# Side-chain replacements in a minibinder for a SnoaL-like protein

The target was a SnoaL-like domain-containing protein from the fungal order Helotiales, and the sequence used may be just one domain of it. Its site spanned helices, strands and loops. The binder was a 65-residue minibinder. All structures and changes in binding described here were computed, and none was measured.

Target sequence: MPHPHTLTSLSTREAITDTLYRAVIAFDEHDTALFNSAFASSSPTSSPSSSDDVVVILDGKPITGLSSIRTQLFDFIGPMDTTHILSNIRIDVQDGANTASLTTTAMNMHAPAGRGGDPNGPKFLAGTRYRVQFVRVDGEWKVVRWEMDVVWRQGDVSVMNREG

Starting binder: GTYDLTKSQLDRLKELLKENPGIPPEDLLEAFAQYVKENEPPTDDLTYYVTIDKDGNLIPYLPPP

Computed backbone of the complex, before any changes:
């Protein structure tokens, strides 16, 4: 069954958290519609590389624009066997505001597609910190900036090989 | 080690690896990365982490979200 994009009766903080959960679940399950539901979209006239676009920053390496985030990250990670586990969530939001910030820690576990069940198969794991900025658009919270710093890693970096 | 290279720098390193099969890949990566750091201007282009795995293979990667 597809994931609902909207859950009812969420508090403001629950709605903000749910937006980030939709983003990471979309990566884990390669769910393009769920992925698109979590990020602020650029206007139809915006360049994909515009500085006003949504950005993901990986250890200081920015990927700007939803199209680039999809092709550089989502299409690479989504097919893999992954889980993303988030904890230590703290949200800074004022009553009635249309912006918010969130910090969390994550454990990201990766195996090549179809190999996750092999206990002797290659894995790549990262412990990370997220710093996430949100905007509220038409009553819905959307990610506008997602910064990730790797704190520790374990396993086989070849799982993450962009050349093959 | 692990080094930061743009796509174009990575492509150049791949050619150097092909041209110099007698040089250990770890050594060539280190020398190339040092050369780039010392001789090429900073850029806004996306850089990849680049390392050599236990089997001697060149591994460019990004940390996953």

The site combined nonpolar target residues, including Phe27, Ile77, Phe124 and Val150, with polar ones such as Asp59, Lys61, His84, Asn108 and the stretch from Asn161 to Glu163. In the starting model, the binder's third strand lay along the target's C-terminal region and led into a tail ending in Pro63, Pro64 and Pro65. Binder Thr47 and Tyr49 met target Lys61, and binder Asp4 and Lys14 formed salt bridges with target Lys61 and Glu163, respectively.

Each variant was compared with the running best, initially the starting binder.

## 1. p.Leu10Met

With p.Leu10Met, predicted binding was essentially unchanged. Leu10, in the binder's first helix, had only grazed target Glu163, and methionine made no lasting contact with the target. Binder Lys14 also lost its nonpolar contact with Glu163. The position appeared too peripheral for this exchange to matter, and leucine was retained.

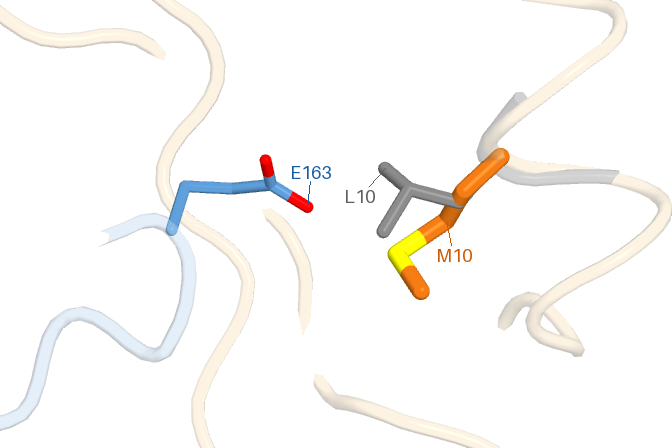
The p.Leu10Met replacement near target Glu163, with the old side chain in gray, the new one in orange and target residues in blue. Dashes in these pictures mark polar contacts in a single prediction; the text goes by what most predictions agree on, which may be fewer bonds.

## 2. p.Pro65Leu

The replacement p.Pro65Leu was predicted to boost binding. At the binder's C-terminus, proline had rested against target Phe27 and Ile77, with backbone hydrogen bonds to His84 and Asn108. Leucine kept the nonpolar contacts and also reached target Leu58, Tyr130, Trp146 and Met148, while its backbone bonded to His84 and His110. Next door, binder Pro64 gave up its contact with target His110 but gained one with Val150 and a backbone hydrogen bond to Asn108.

The longer, branched side chain probably filled a hydrophobic pocket that proline had only partly occupied. This variant became the running best.

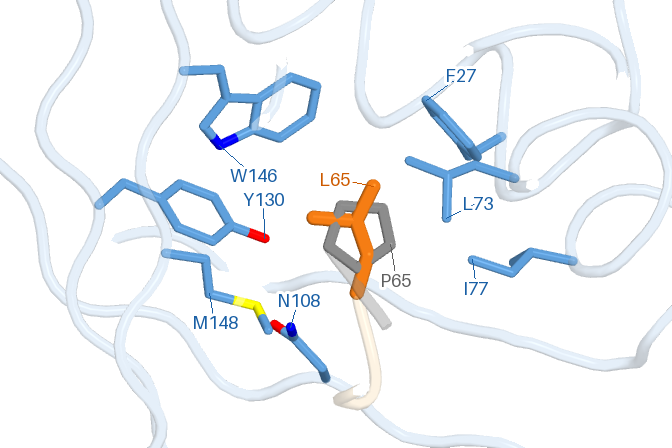
The p.Pro65Leu replacement among target Phe27, Ile77, Tyr130, Trp146 and Met148.

## 3. p.Leu58Val

The modelled interface was much the same after p.Leu58Val. At this position in the binder's third strand, leucine and valine alike only brushed target Asn161, so shortening the side chain removed little. Binder Asp11 came close to the similarly charged target Glu163, without an evident net cost. The binder kept Leu58.

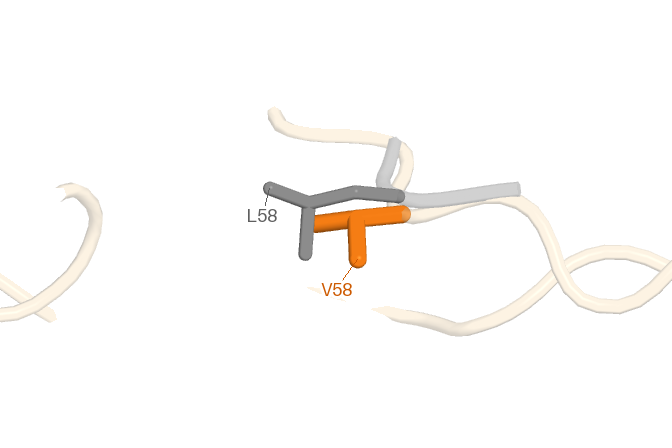
The p.Leu58Val replacement, with no target residue close enough to be drawn.

## 4. p.Leu65Tyr

Predicted binding was weaker with p.Leu65Tyr. Like leucine, tyrosine touched target Phe27, Leu58, Ile77 and Met148, and it added both a contact with Leu73 and a hydrogen bond to that residue's backbone. However, it lost target Tyr130, Trp146 and the backbone bond to His110, and binder Pro64 lost its bond to Asn108.

The long, flat ring seemed to fit the pocket less well, shifting the tail in a way that the new bond did not offset. Leu65 stayed.

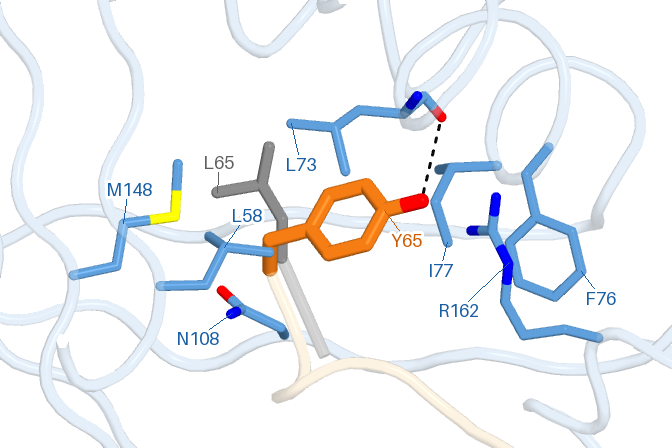
The p.Leu65Tyr replacement among target Leu58, Leu73, Ile77, Asn108 and Met148.

## 5. p.Tyr61Leu

The replacement p.Tyr61Leu was predicted to diminish binding sharply. Tyr61, in the binder's third strand, had lain against target Val157 and Met160 and hydrogen-bonded to Arg153. With leucine, the binder could not be placed reliably, so no new contacts could be read. Leucine lacks both the broad ring and the hydroxyl, and either loss may have mattered on this partly polar surface. Tyrosine was kept.

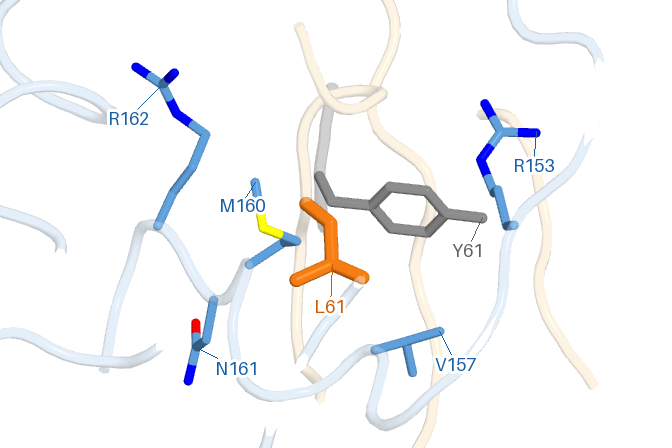
The p.Tyr61Leu replacement beside target Arg153, Val157 and Met160.

## 6. p.Ile59Phe

The modelled interaction got weaker with p.Ile59Phe. Phenylalanine met the same target residues as isoleucine had from this third-strand position: Val157, Ser158 and Asn161. Elsewhere, binder Tyr49 lost its hydrogen bond to target Asp59, and binder Tyr61 lost its bond to Arg153. The bulkier ring may have nudged the binder out of alignment while finding no new partner. The running best retained Ile59.

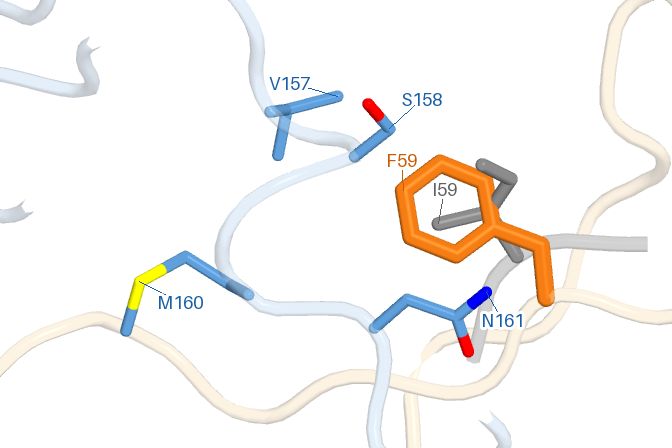
The p.Ile59Phe replacement beside target Val157, Ser158 and Asn161.

## 7. p.Tyr49Phe

Predicted binding was far weaker after p.Tyr49Phe. In the binder's second strand, Tyr49 had leaned against target Lys61 and hydrogen-bonded to Asp59. The phenylalanine variant gave no trustworthy model of the complex. Only the hydroxyl had been removed, suggesting that a polar tip suited these charged surroundings, though one hydrogen bond did not readily account for so large a change. Tyr49 remained.

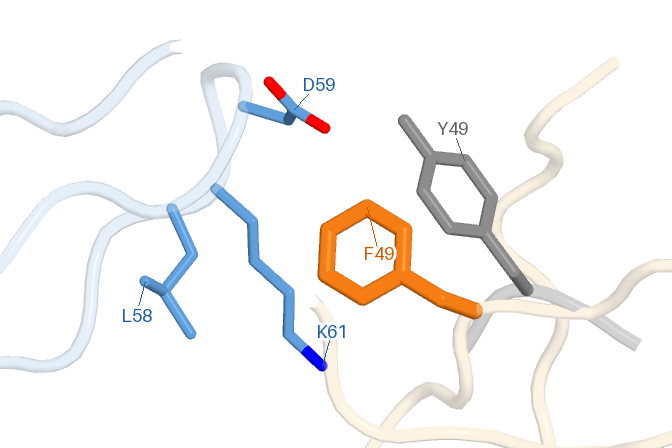
The p.Tyr49Phe replacement near target Leu58, Asp59 and Lys61.

## 8. p.Pro64Phe

With p.Pro64Phe, the modelled interface deteriorated markedly. Pro64, in the binder's tail, had nestled against target Phe124, Ala126 and Val150. Phenylalanine kept Phe124 and the backbone bond to Asn108, but exchanged Ala126 and Val150 for Met160. Binder Leu65 also lost touch with target Tyr130. The aromatic ring apparently could not sit where the compact proline had, and the replacement was discarded.

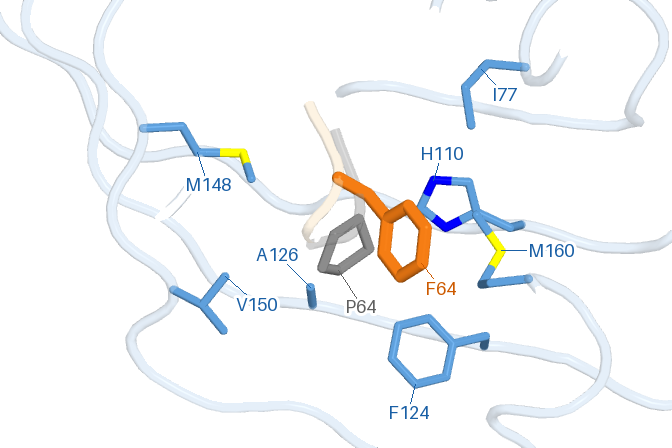
The p.Pro64Phe replacement among target Phe124, Ala126, Val150 and Met160.

## 9. p.Pro64Arg

For p.Pro64Arg, predicted binding was much weaker. The binder's placement became too uncertain to assign contacts to arginine. A long, flexible, charged side chain was plausibly a poor match for the nonpolar patch that proline had covered on target Phe124, Ala126 and Val150. Pro64 was retained.

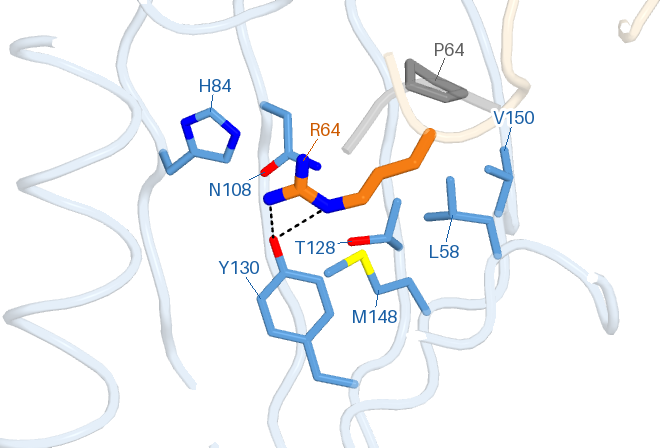
The p.Pro64Arg replacement near target His84, Asn108, Tyr130, Met148 and Val150.

## 10. p.Leu65Asn

A large drop in predicted binding followed p.Leu65Asn. The new residue's backbone hydrogen-bonded to target His84, Asn108 and Tyr130, but only Met148 remained of leucine's nonpolar partners. Binder Pro64 lost its bond to target Asn108, while binder Leu62 gained a contact with target Leu58.

Asparagine is close to leucine in size but polar, and burying an amide among hydrophobic groups is costly. This supported the inference that the pocket favored a nonpolar occupant. Leucine stayed in place.

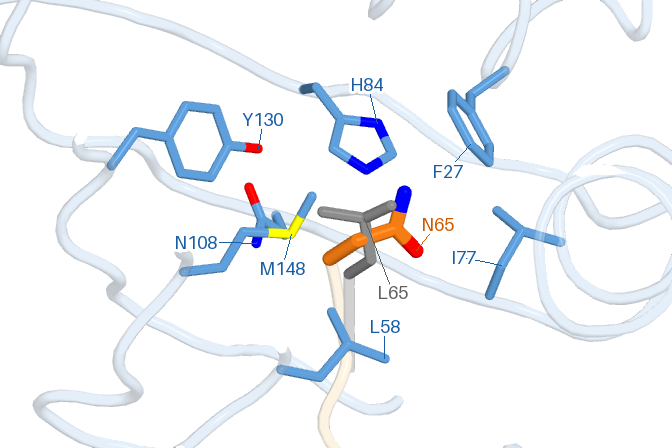
The p.Leu65Asn replacement among target Phe27, His84, Asn108, Tyr130 and Met148.

## 11. p.Tyr49Pro

The modelled interaction got far weaker with p.Tyr49Pro, and no dependable arrangement of the complex emerged. Proline lacked the ring and hydroxyl with which tyrosine had engaged target Lys61 and Asp59. Having no backbone NH, it could also have disturbed the binder's second strand, although phenylalanine had fared badly here without that drawback. The running best kept tyrosine.

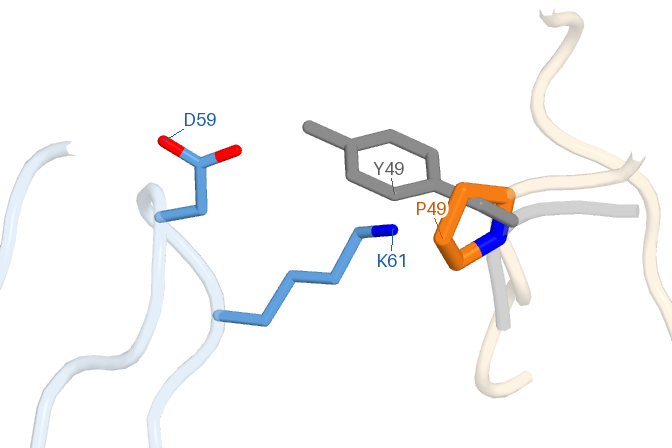
The p.Tyr49Pro replacement beside target Asp59 and Lys61.

## 12. p.Pro64Ala

The replacement p.Pro64Ala was predicted to diminish binding greatly, and the binder's position was left unresolved. Alanine is small and nonpolar, so bulk or charge could not explain every result at this position. Phenylalanine, arginine and alanine all lack proline's backbone-constraining ring, which probably both fitted against target Phe124, Ala126 and Val150 and held the tail in shape. Pro64 remained.

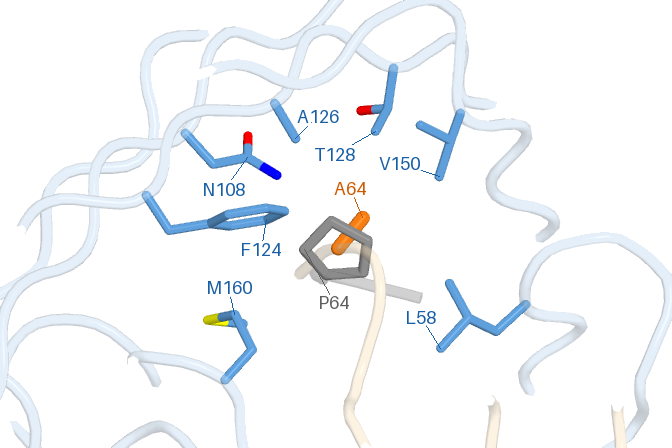
The p.Pro64Ala replacement near target Asn108, Phe124, Ala126 and Val150.

## 13. p.Leu62Val

The modelled interface deteriorated substantially with p.Leu62Val. At the start of the binder's tail, leucine had touched target Arg162. Valine kept that contact, added Phe76 and formed a backbone-to-backbone hydrogen bond with Met160.

Other contacts shifted too. Binder Tyr49 traded its bond to target Asp59 for bonds to the backbone of target Leu58 and Lys61, and binder Thr51 bonded to target Arg153. Binder Tyr48 lost its bond to target Gln72, and binder Pro63 left target Asp59. Valine's branching next to the backbone may have reseated the binder, but these mixed gains and losses did not clearly explain the outcome. Leu62 was kept.

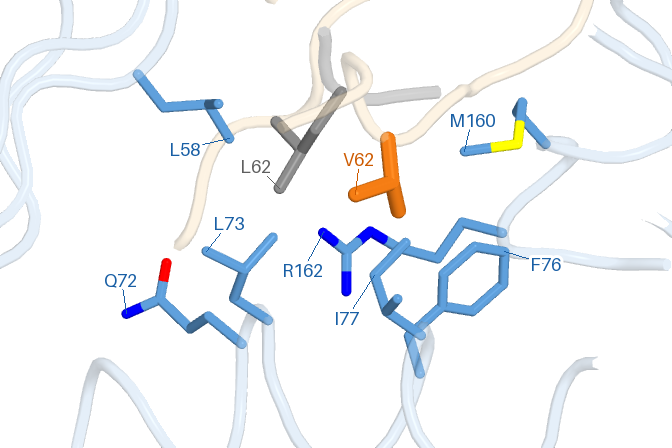
The p.Leu62Val replacement near target Phe76, Met160 and Arg162.

## 14. p.Pro60Val

Predicted binding was stronger with p.Pro60Val. In the binder's third strand, proline had touched target Glu163 and made a backbone-to-backbone hydrogen bond with Arg162. Valine preserved both and added a backbone bond to target Asn161, as did binder Leu58. Valine favors extended strands and has the backbone NH that proline lacks, which probably helped the strand lie along the target.

Binder Tyr49 lost its hydrogen bond to target Asp59, so that bond was evidently dispensable in this model. The variant became the running best, carrying both Val60 and Leu65.

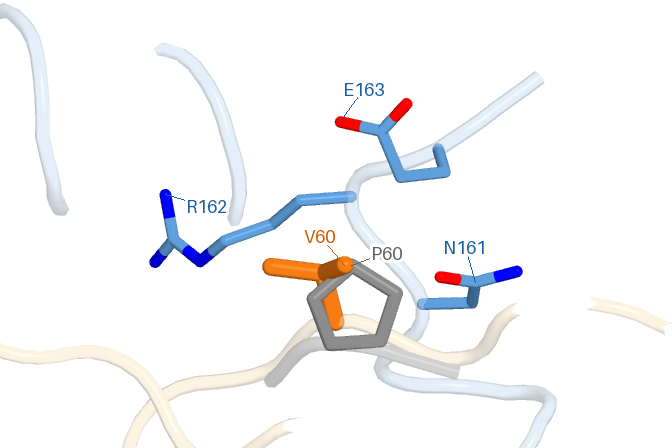
The p.Pro60Val replacement alongside target Asn161, Arg162 and Glu163.

## 15. p.Pro63Trp

With p.Pro63Trp, the modelled interaction got much weaker. Proline, in the binder's tail, had touched target Leu58, Asp59 and Lys61. Tryptophan kept only Asp59 and reached across to Phe124, Val150 and Arg153. Binder Pro64 lost target Ala126, Val150 and its bond to Asn108, and touched His110 instead. Binder Leu65 picked up a backbone bond to target Asn108, and binder Leu62 met target Leu58.

The large indole seemed to compete for the patch that Pro64 had occupied, displacing its neighbor. Pro63 was retained.

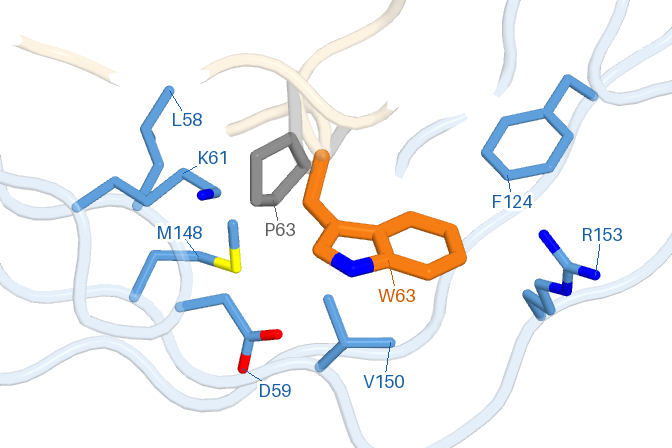
The p.Pro63Trp replacement among target Asp59, Lys61, Phe124, Val150 and Arg153.

## 16. p.Leu46Ile

Predicted binding held about steady with p.Leu46Ile. From the loop before the binder's second strand, both side chains touched target Ile63 and Gln72. The surface apparently accepted either branching pattern, and the running best kept Leu46.

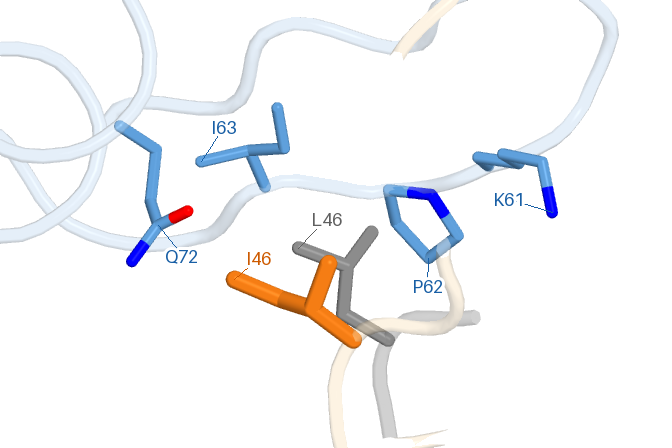
The p.Leu46Ile replacement beside target Ile63 and Gln72.

## The resulting design

The overall best was variant 14, p.Pro60Val/p.Pro65Leu. Its predicted binding was far stronger than that of the starting binder, and its interface was modelled with confidence.

Final binder: GTYDLTKSQLDRLKELLKENPGIPPEDLLEAFAQYVKENEPPTDDLTYYVTIDKDGNLIVYLPPL

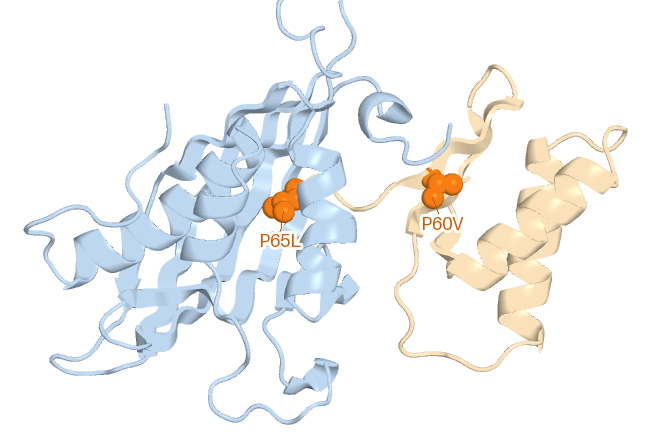
The whole final complex, with the target in pale blue, the binder in pale orange and the side chains that differ from the start as orange spheres.

## What the predictions favored for this target

The predictions favored a tail that fitted the target's nonpolar pocket closely. At binder position 65, leucine suited the space lined by target Phe27, Leu58, Ile77, Trp146 and Met148 better than proline, bulky tyrosine or polar asparagine. Position 64 called for proline against target Phe124, Ala126 and Val150, and position 63 did better with proline than with a large aromatic residue. Leucine was preferred to valine at position 62.

Along the binder's third strand, the models favored valine at position 60, with backbone bonds to target Asn161 and Arg162, and isoleucine over phenylalanine at 59. Tyrosine was preferred at binder position 61, beside target Arg153, Val157 and Met160, and at 49, against target Lys61. Binder positions 10, 46 and 58 tolerated the conservative replacements tried, without gain.

The changes to avoid, by these predictions, were giving up either tyrosine or Pro64, crowding the tail, and putting a polar side chain in the pocket. New hydrogen bonds did not compensate when the tail's nonpolar fit was lost.